# Tuning a nanobody against ClpS

The target is the bacterial ATP-dependent Clp protease adapter protein ClpS.

Target sequence: MANLNDWLNLEPLAEDQTRRAVKPPSLYSVILNNDDYTPMEFVIEVLQTFFAYDIERATQLMLTVHYKGKAVCGVFTAEVAETKVALINRYARDNEHPLLCTLEKA

Starting nanobody, numbered sequentially rather than by an antibody scheme: QVQLVESGGGLVQPGGSLRLSCAASGFTFSSYLMIWVRQAPGKGPEWIAYIYGGVSEFRDDSTKGRFTISRDNAKNTLYLQMTSLKPEDTALYYCARTSTLRRAPDYRGPGTQVTVSS

Backbone model:
């Protein structure tokens, strides 16, 4: 089985890469969705662990989930996005939080 | 026992400045999003600004240019520095907290009155 750390170290594609003139491969947004129960600190932990954000950027994205209802946490190829969604949801449930990660075609 | 106690309000002339403080106790202050809210006479509550860690945001540009929100986690204290005060800033100002993604705060203080009048 692949080392979990290898999966956790996958870097998201930079958002500015979606502005390039070259037509990219099909990409998917990994989205965190708001709920009434998940602690803010846990969301920050997820963002740092699975997307390698520093504390300031992770806090900003968590606040976007809180106030705007959802946030795009990164854009990836289908296989990478599906893997991140599965790992994040499993992690949330193992920690007894209802946090829901989803994907959608970018 | 969770407590939030505001201070620093009072009567001030238009154009004046005030610094509000919110002293927190009974919880891990640094783990909470802190919010300043005001309620003018005859109006519903209006959030002004929030802060979590080093990230903050103001609801409106009109207060963003005149007010500054900050916190000192070592002193368990939240601040609102207000400048260029206007009569429409007259309100009860209180702080509130939350630690989950739920939008409604889970605790608020009793507030401190700010009155801006000639």
């Amino acid at each position: 089985m692949a080392n979990l750390n290898d999966w956790l170290n996958l870097e998201p594609l930079a958002e500015d890469q979606t502005r390039r003139a070259v037509k990219p491969p099909s990409l998917y947004s990994v989205i965190l969705n708001n709920d009434d129960y998940t602690p803010m600190e846990f969301v920050i932990e997820v963002l740092q662990t699975f997307f390698a954000y520093d504390i300031e950027r992770a806090t900003q994205l968590m606040l976007t989930v809180h106030y705007k209802g959802k946030a795009v946490c990164g854009v990836f190829t289908a296989e990478v996005a599906e893997t991140k969604v599965a790992l994040i949801n499993r992690y949330a449930r193992d920690n007894e939080h209802p946090l829901l990660c989803t994907l959608e075609k970018a | 026992q969770v407590q939030l106690v505001e201070s620093g309000g009072g009567l001030v002339q238009p154009g004046g400045s005030l610094r509000l403080s919110c002293a927190a106790s009974g919880f891990t202050f640094s783990s909470y999003l802190m919010i300043w809210v005001r309620q003018a006479p005859g109006k519903g509550p209006e959030w002004i600004a929030y802060i979590y860690g080093g990230v903050s945001e103001f609801r409106d540009d009109s207060t963003k240019g005149r007010f500054t929100i900050s916190r000192d986690n070592a002193k368990n204290t939240l601040y609102l520095q207000m400048t260029s005060l206007k009569p429409e800033d007259t309100a009860l100002y209180y702080c509130a907290r939350t630690s989950t993604l739920r939008r409604a705060p889970d605790y608020r203080g009793p507030g401190t009155q700010v009155t801006v009048s000639s």

Every structure and binding outcome here is computed, not measured.

## 1. Y50N+L101S

Would Y50N+L101S outcompete the starting design for ClpS? No, it is predicted to lose. The binder's Y50 rests against target L63 and Y67, while its L101 nestles among target N34, D35, V43, M62, V65 and H66. The variant has no reliable pose, plausibly because small polar groups cannot replace that hydrophobic packing. The start remains the current lead.

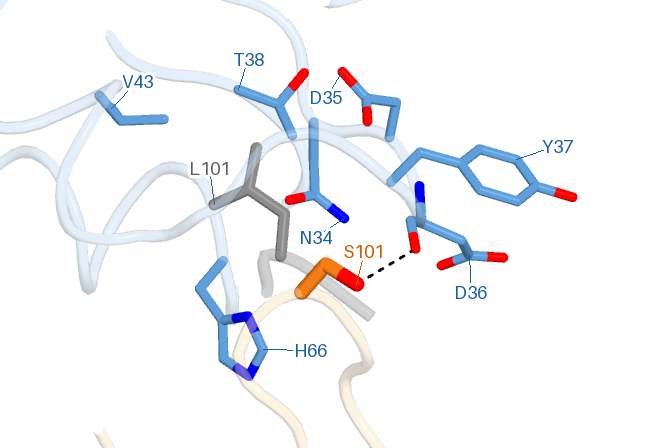
L101S, with the old side chain in gray, the new one in orange, and target residues including T38, V43 and H66 in blue. These views use one predicted model apiece and draw its polar contacts as dashes; a bond that most other predictions lack is treated as absent in the text.

## 2. L33H+T98D+T100G

Is L33H+T98D+T100G likely to gain or lose affinity? The prediction is a loss. In the lead, L33 touches target M40, T98 grazes target M40 and H66, and T100 hydrogen-bonds to the backbone of target D36. With the variant's placement uncertain, none of the three mutations can be singled out.

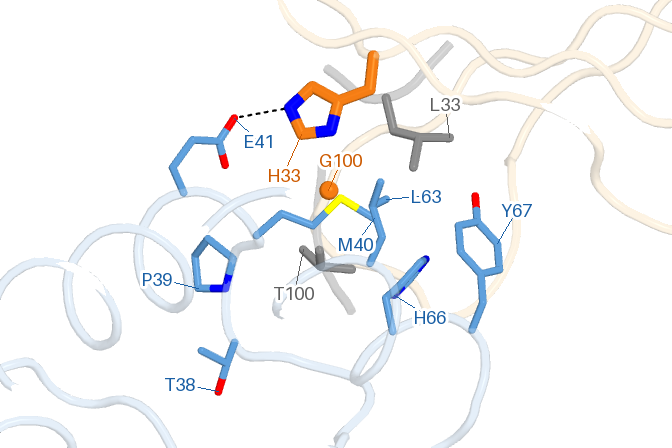
T100G and L33H near target T38, P39, M40 and L63.

## 3. L33M+Y52W

Where does L33M+Y52W stand against the current lead? Behind it in predicted binding. The binder's Y52 covers target M40, I44, T59, M62 and L63, sharing M40 with binder L33. Both replacements are hydrophobic, yet no clear pose emerges, suggesting that shape matters here too.

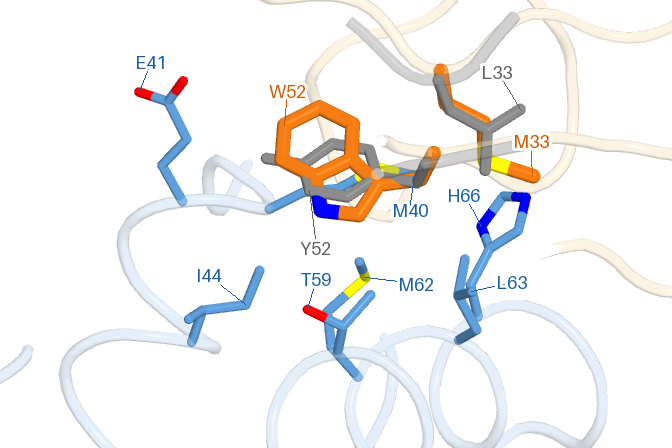
Y52W and L33M beside target M40, I44, M62 and L63.

## 4. S99G

How does S99G affect binding? The predicted effect is positive, and this variant becomes the current lead. Binder position 99 hydrogen-bonds to target M40 backbone to backbone, so glycine keeps the bond, and binder L101 gains packing against target T38. Removing the side chain may let the CDR3 loop settle more closely.

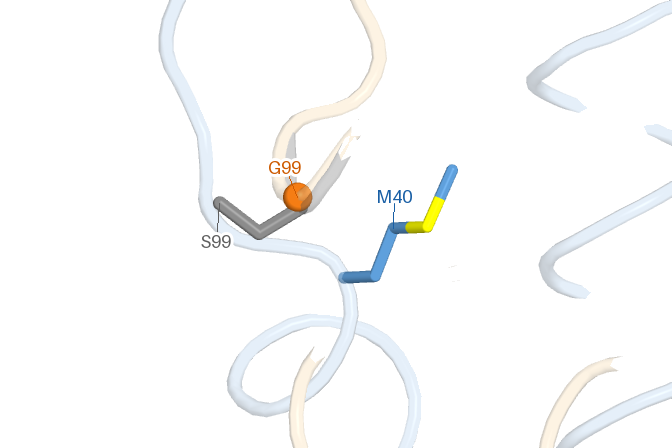
S99G next to target M40.

## 5. T100I

Would T100I beat the current lead? No, it is expected to lose by a wide margin. The binder's T100 lies along target Y37, T38 and P39 and hydrogen-bonds to the D36 backbone. Isoleucine trades the hydroxyl for extra bulk, and either change could explain why the variant finds no convincing pose.

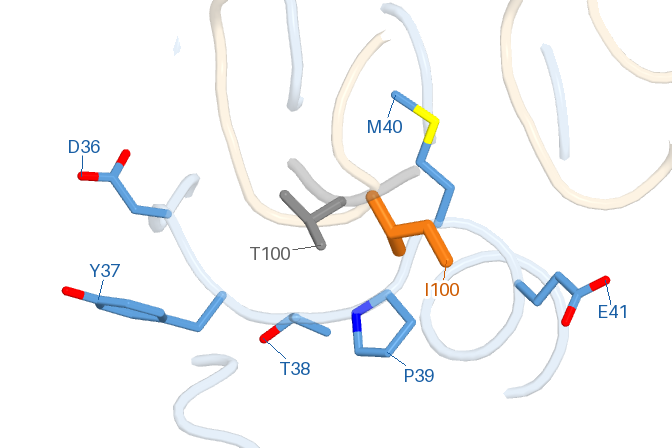
T100I, laid onto the earlier design's pose, near target D36, Y37, T38 and P39.

## 6. T98G

Should T98G raise or lower affinity? It is predicted to lower it. The binder's T98 only brushes target M40 and H66, so lost contacts hardly explain the variant's uncertain placement. A second glycine beside binder G99 may make the loop too flexible.

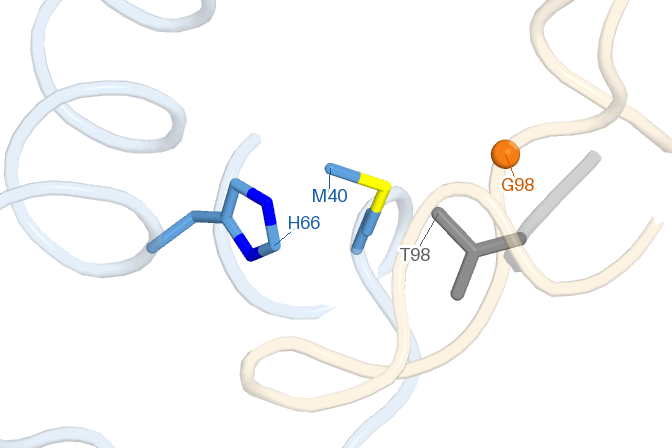
T98G near target M40 and H66.

## 7. L33Y+Y50M

Where does L33Y+Y50M rank beside the current lead? Far behind in modeled binding. The lead's L33 and Y50 together cover target M40, L63 and Y67. The variant cannot be placed reliably; crowding at 33 and losing the ring at 50 are both possible causes.

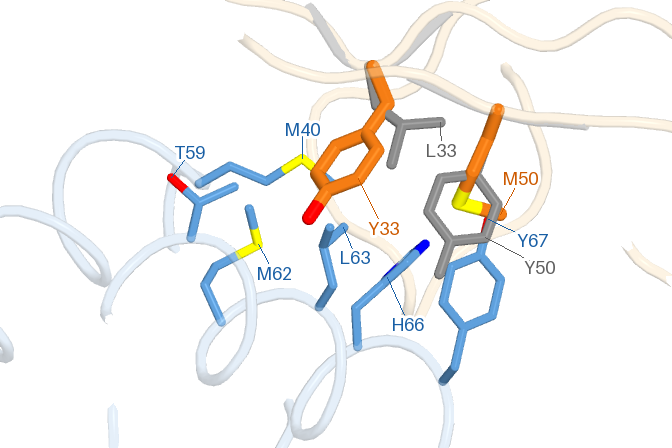
L33Y+Y50M, overlaid on the earlier pose, with target M40, L63 and Y67.

## 8. S31D+Y50F

What does S31D+Y50F do to binding? The computed effect is strongly negative, with no dependable pose. The binder's S31 hydrogen-bonds to target E41, which an aspartate could repel. Phenylalanine keeps the ring that meets target L63 and Y67 but drops the hydroxyl, whose separate contribution is unknown.

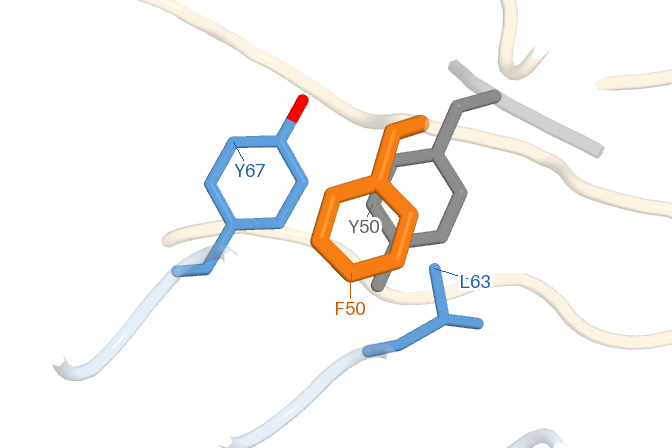
Y50F beside target L63 and Y67.

## 9. L101V

Could L101V outcompete the current lead? No, it is predicted to lose heavily. The binder's L101 reaches into a pocket lined by target V43, M62 and V65, while its backbone hydrogen-bonds to target T38 and H66. Valine yields no trustworthy pose; being shorter and branched nearer the backbone, it probably fills that pocket poorly.

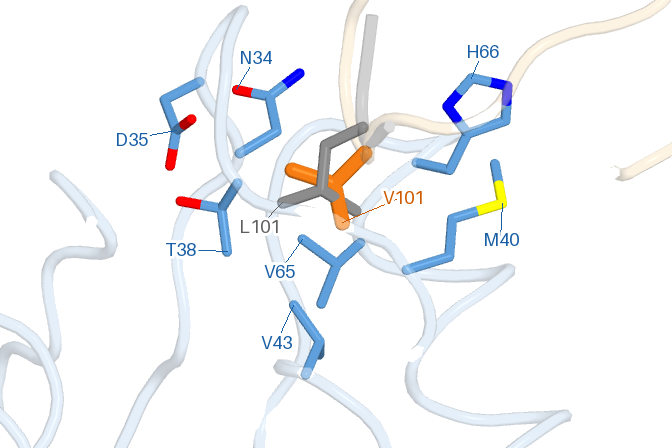
L101V among target T38, V43, V65 and H66.

## 10. Y52L+T100Y+L101Q

Is affinity likely to rise or fall with Y52L+T100Y+L101Q? It is predicted to fall sharply. The binder loses a ring over target M40, I44, T59 and M62, gains one beside target Y37, and offers a polar amide to the leucine pocket. The amide is a natural suspect, but the pose is unresolved and the effects are entangled.

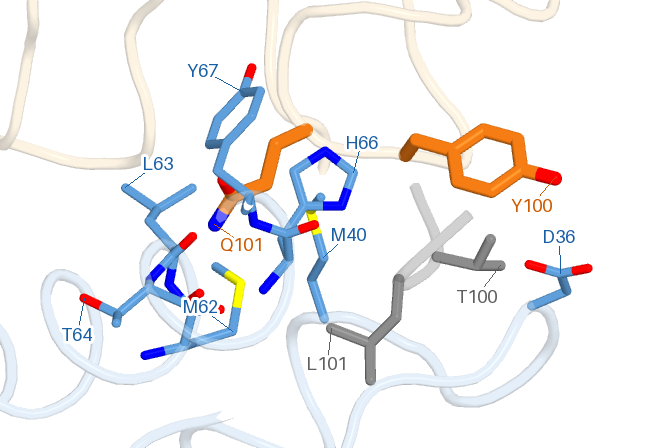
L101Q and T100Y, placed on the earlier pose, near target D36, M40, M62 and H66.

## 11. S31D+Y52T+L101I

How does S31D+Y52T+L101I compare with the current lead? Its predicted binding trails far behind, and no firm pose appears. Aspartate again replaces the partner of target E41, threonine offers less surface to target I44 and M62, and isoleucine reshapes the binder's pocket-filling side chain. Any of these could contribute.

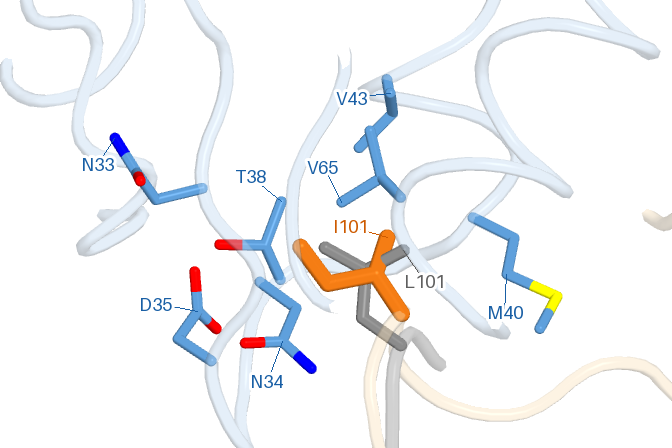
L101I among target N34, D35, T38, V43 and V65.

## 12. Y52L+T100M+L101Q

What is the impact of Y52L+T100M+L101Q? Strongly negative for predicted binding. This repeats step 10 with flexible methionine at binder position 100, where threonine meets target Y37, T38 and P39. The pose is again unresolved, which casts suspicion on the shared mutations without clearing methionine.

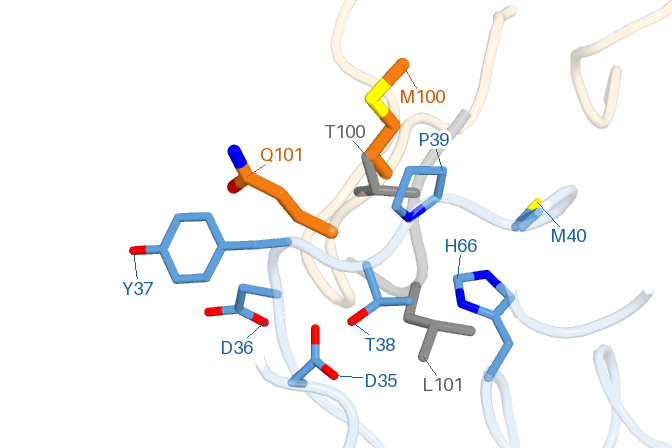
L101Q and T100M, superimposed on the earlier pose, near target D35, Y37, T38 and H66.

## 13. G54S+R103P+A104E

Would G54S+R103P+A104E win against the current lead? Yes, it is predicted to, and all three mutations carry forward. Binder positions 54 and 104 make no lasting target contact before or after. Binder R103 leans on target H66, whereas proline only skims N34, D36 and H66. These contacts do not explain the gain.

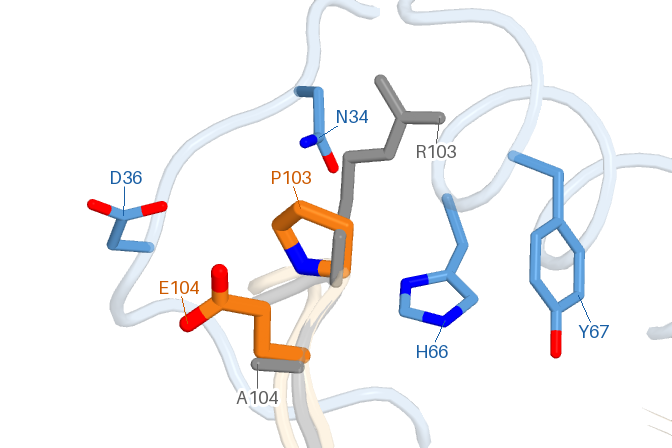
R103P and A104E with target N34, D36, H66 and Y67.

## 14. Y50I+R59Y+T100N

Does Y50I+R59Y+T100N gain or lose affinity? A large loss is predicted, with no settled pose. The binder's R59 has no steady target contact. Likelier causes are removing the ring against target L63 and Y67, or altering the threonine that fits along target D36, Y37 and T38.

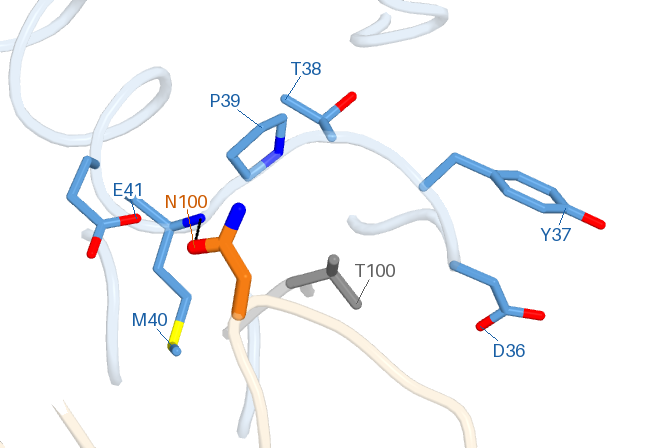
T100N beside target D36, Y37, T38 and P39.

## 15. T98N+P103R

Where does T98N+P103R stand relative to the current lead? Far ahead in predicted binding, so it takes over as lead. Binder N98 packs against target M40, which threonine only grazed, while the restored R103 lightly touches target H66 and Y67. Closer M40 packing may help, but this step does not separate the two mutations.

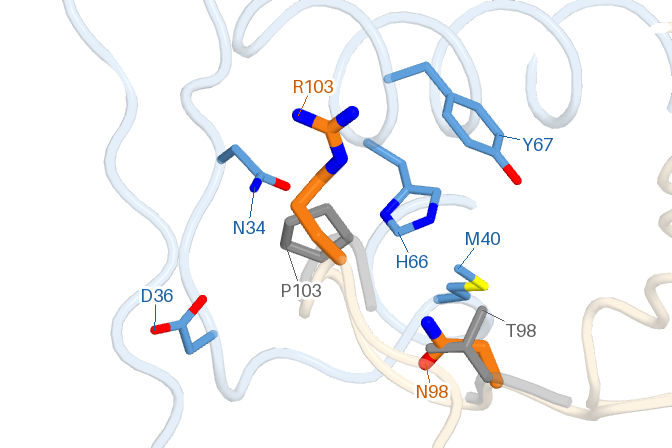
T98N+P103R near target M40, H66 and Y67.

## 16. N98H+L101R

How does N98H+L101R change binding? It is predicted to weaken it greatly, leaving no credible pose. Histidine replaces the asparagine against target M40, and arginine replaces the leucine among target V43, M62 and V65. Target D35 is nearby, but a long, charged side chain probably suits the pocket's hydrophobic interior poorly. Histidine may also contribute.

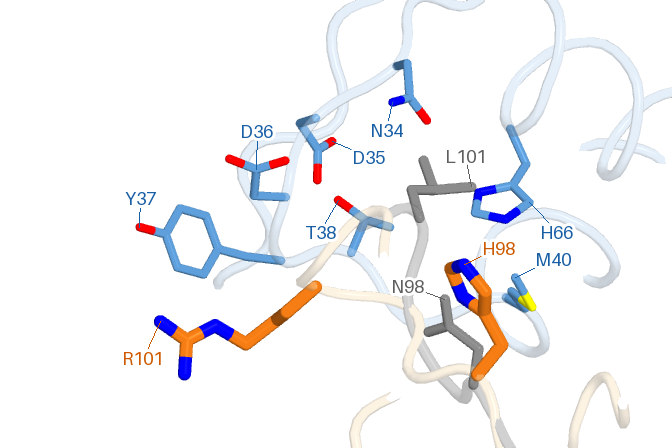
N98H+L101R, laid over the earlier pose, near target D35, T38, M40 and H66.

## 17. S31R+T100Y+R103L

Would S31R+T100Y+R103L outcompete the current lead? No, it is expected to lose. Binder R31 turns the hydrogen bond with target E41 into a salt bridge, Y100 keeps the packing on target Y37, T38 and P39, and L103 sits more closely against target H66 and Y67. However, binder L101 loses a backbone hydrogen bond to target N34, so the new contacts may come at the expense of its seating.

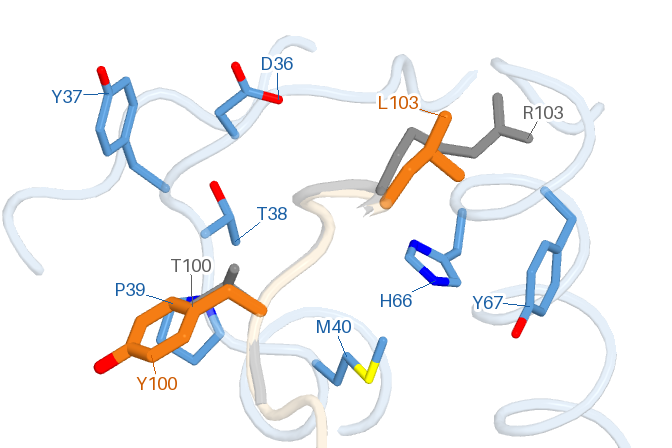
T100Y and R103L beside target Y37, P39, H66 and Y67.

## The best design

The step 15 variant ranks highest, with predicted binding far better than the start. Since position 103 returns to arginine, its net mutations are G54S+T98N+S99G+A104E.

Final sequence: QVQLVESGGGLVQPGGSLRLSCAASGFTFSSYLMIWVRQAPGKGPEWIAYIYGSVSEFRDDSTKGRFTISRDNAKNTLYLQMTSLKPEDTALYYCARNGTLRREPDYRGPGTQVTVSS

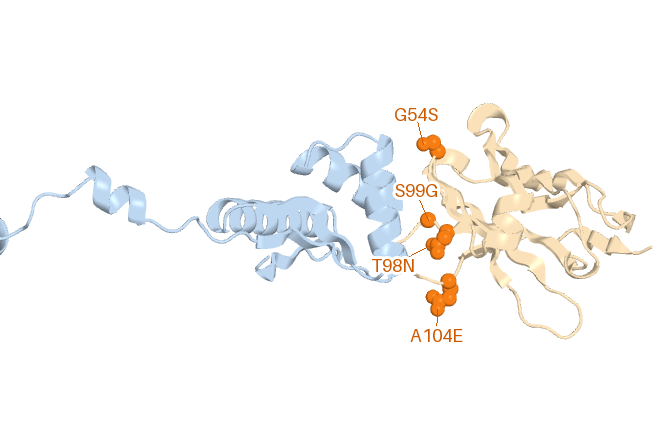
The final complex, with ClpS in pale blue, the nanobody in pale orange and side chains that differ from the start as orange spheres.

## What ClpS wants from a binder

The predictions favor leucine at binder position 101, with its side chain among target V43, M62 and V65 and its backbone bonded to target N34, T38 and H66. Every variant replacing it ranks lower, although only valine is tested alone.

Nearby, they favor glycine at 99, bonded to the target M40 backbone, and threonine at 100. That threonine packs along target Y37, T38 and P39 but lacks its earlier D36 bond in the final model, so its fit may matter more than that bond. Binder N98 against target M40 is favored together with R103, and binder R102 rests on target D36.

Across the target's helices, the favored binder keeps L33, Y50, Y52 and V55 as a hydrophobic and aromatic surface, with a small polar S31 facing target E41. The evidence here is less direct, since these positions change only in combinations, and V55 not at all.

The predictions argue against valine at 101, isoleucine at 100 and glycine at 98, and more tentatively against polar residues at 101, an acid at 31 or replacing either tyrosine. Added contacts at the edge seem a poor trade if they disturb the central leucine.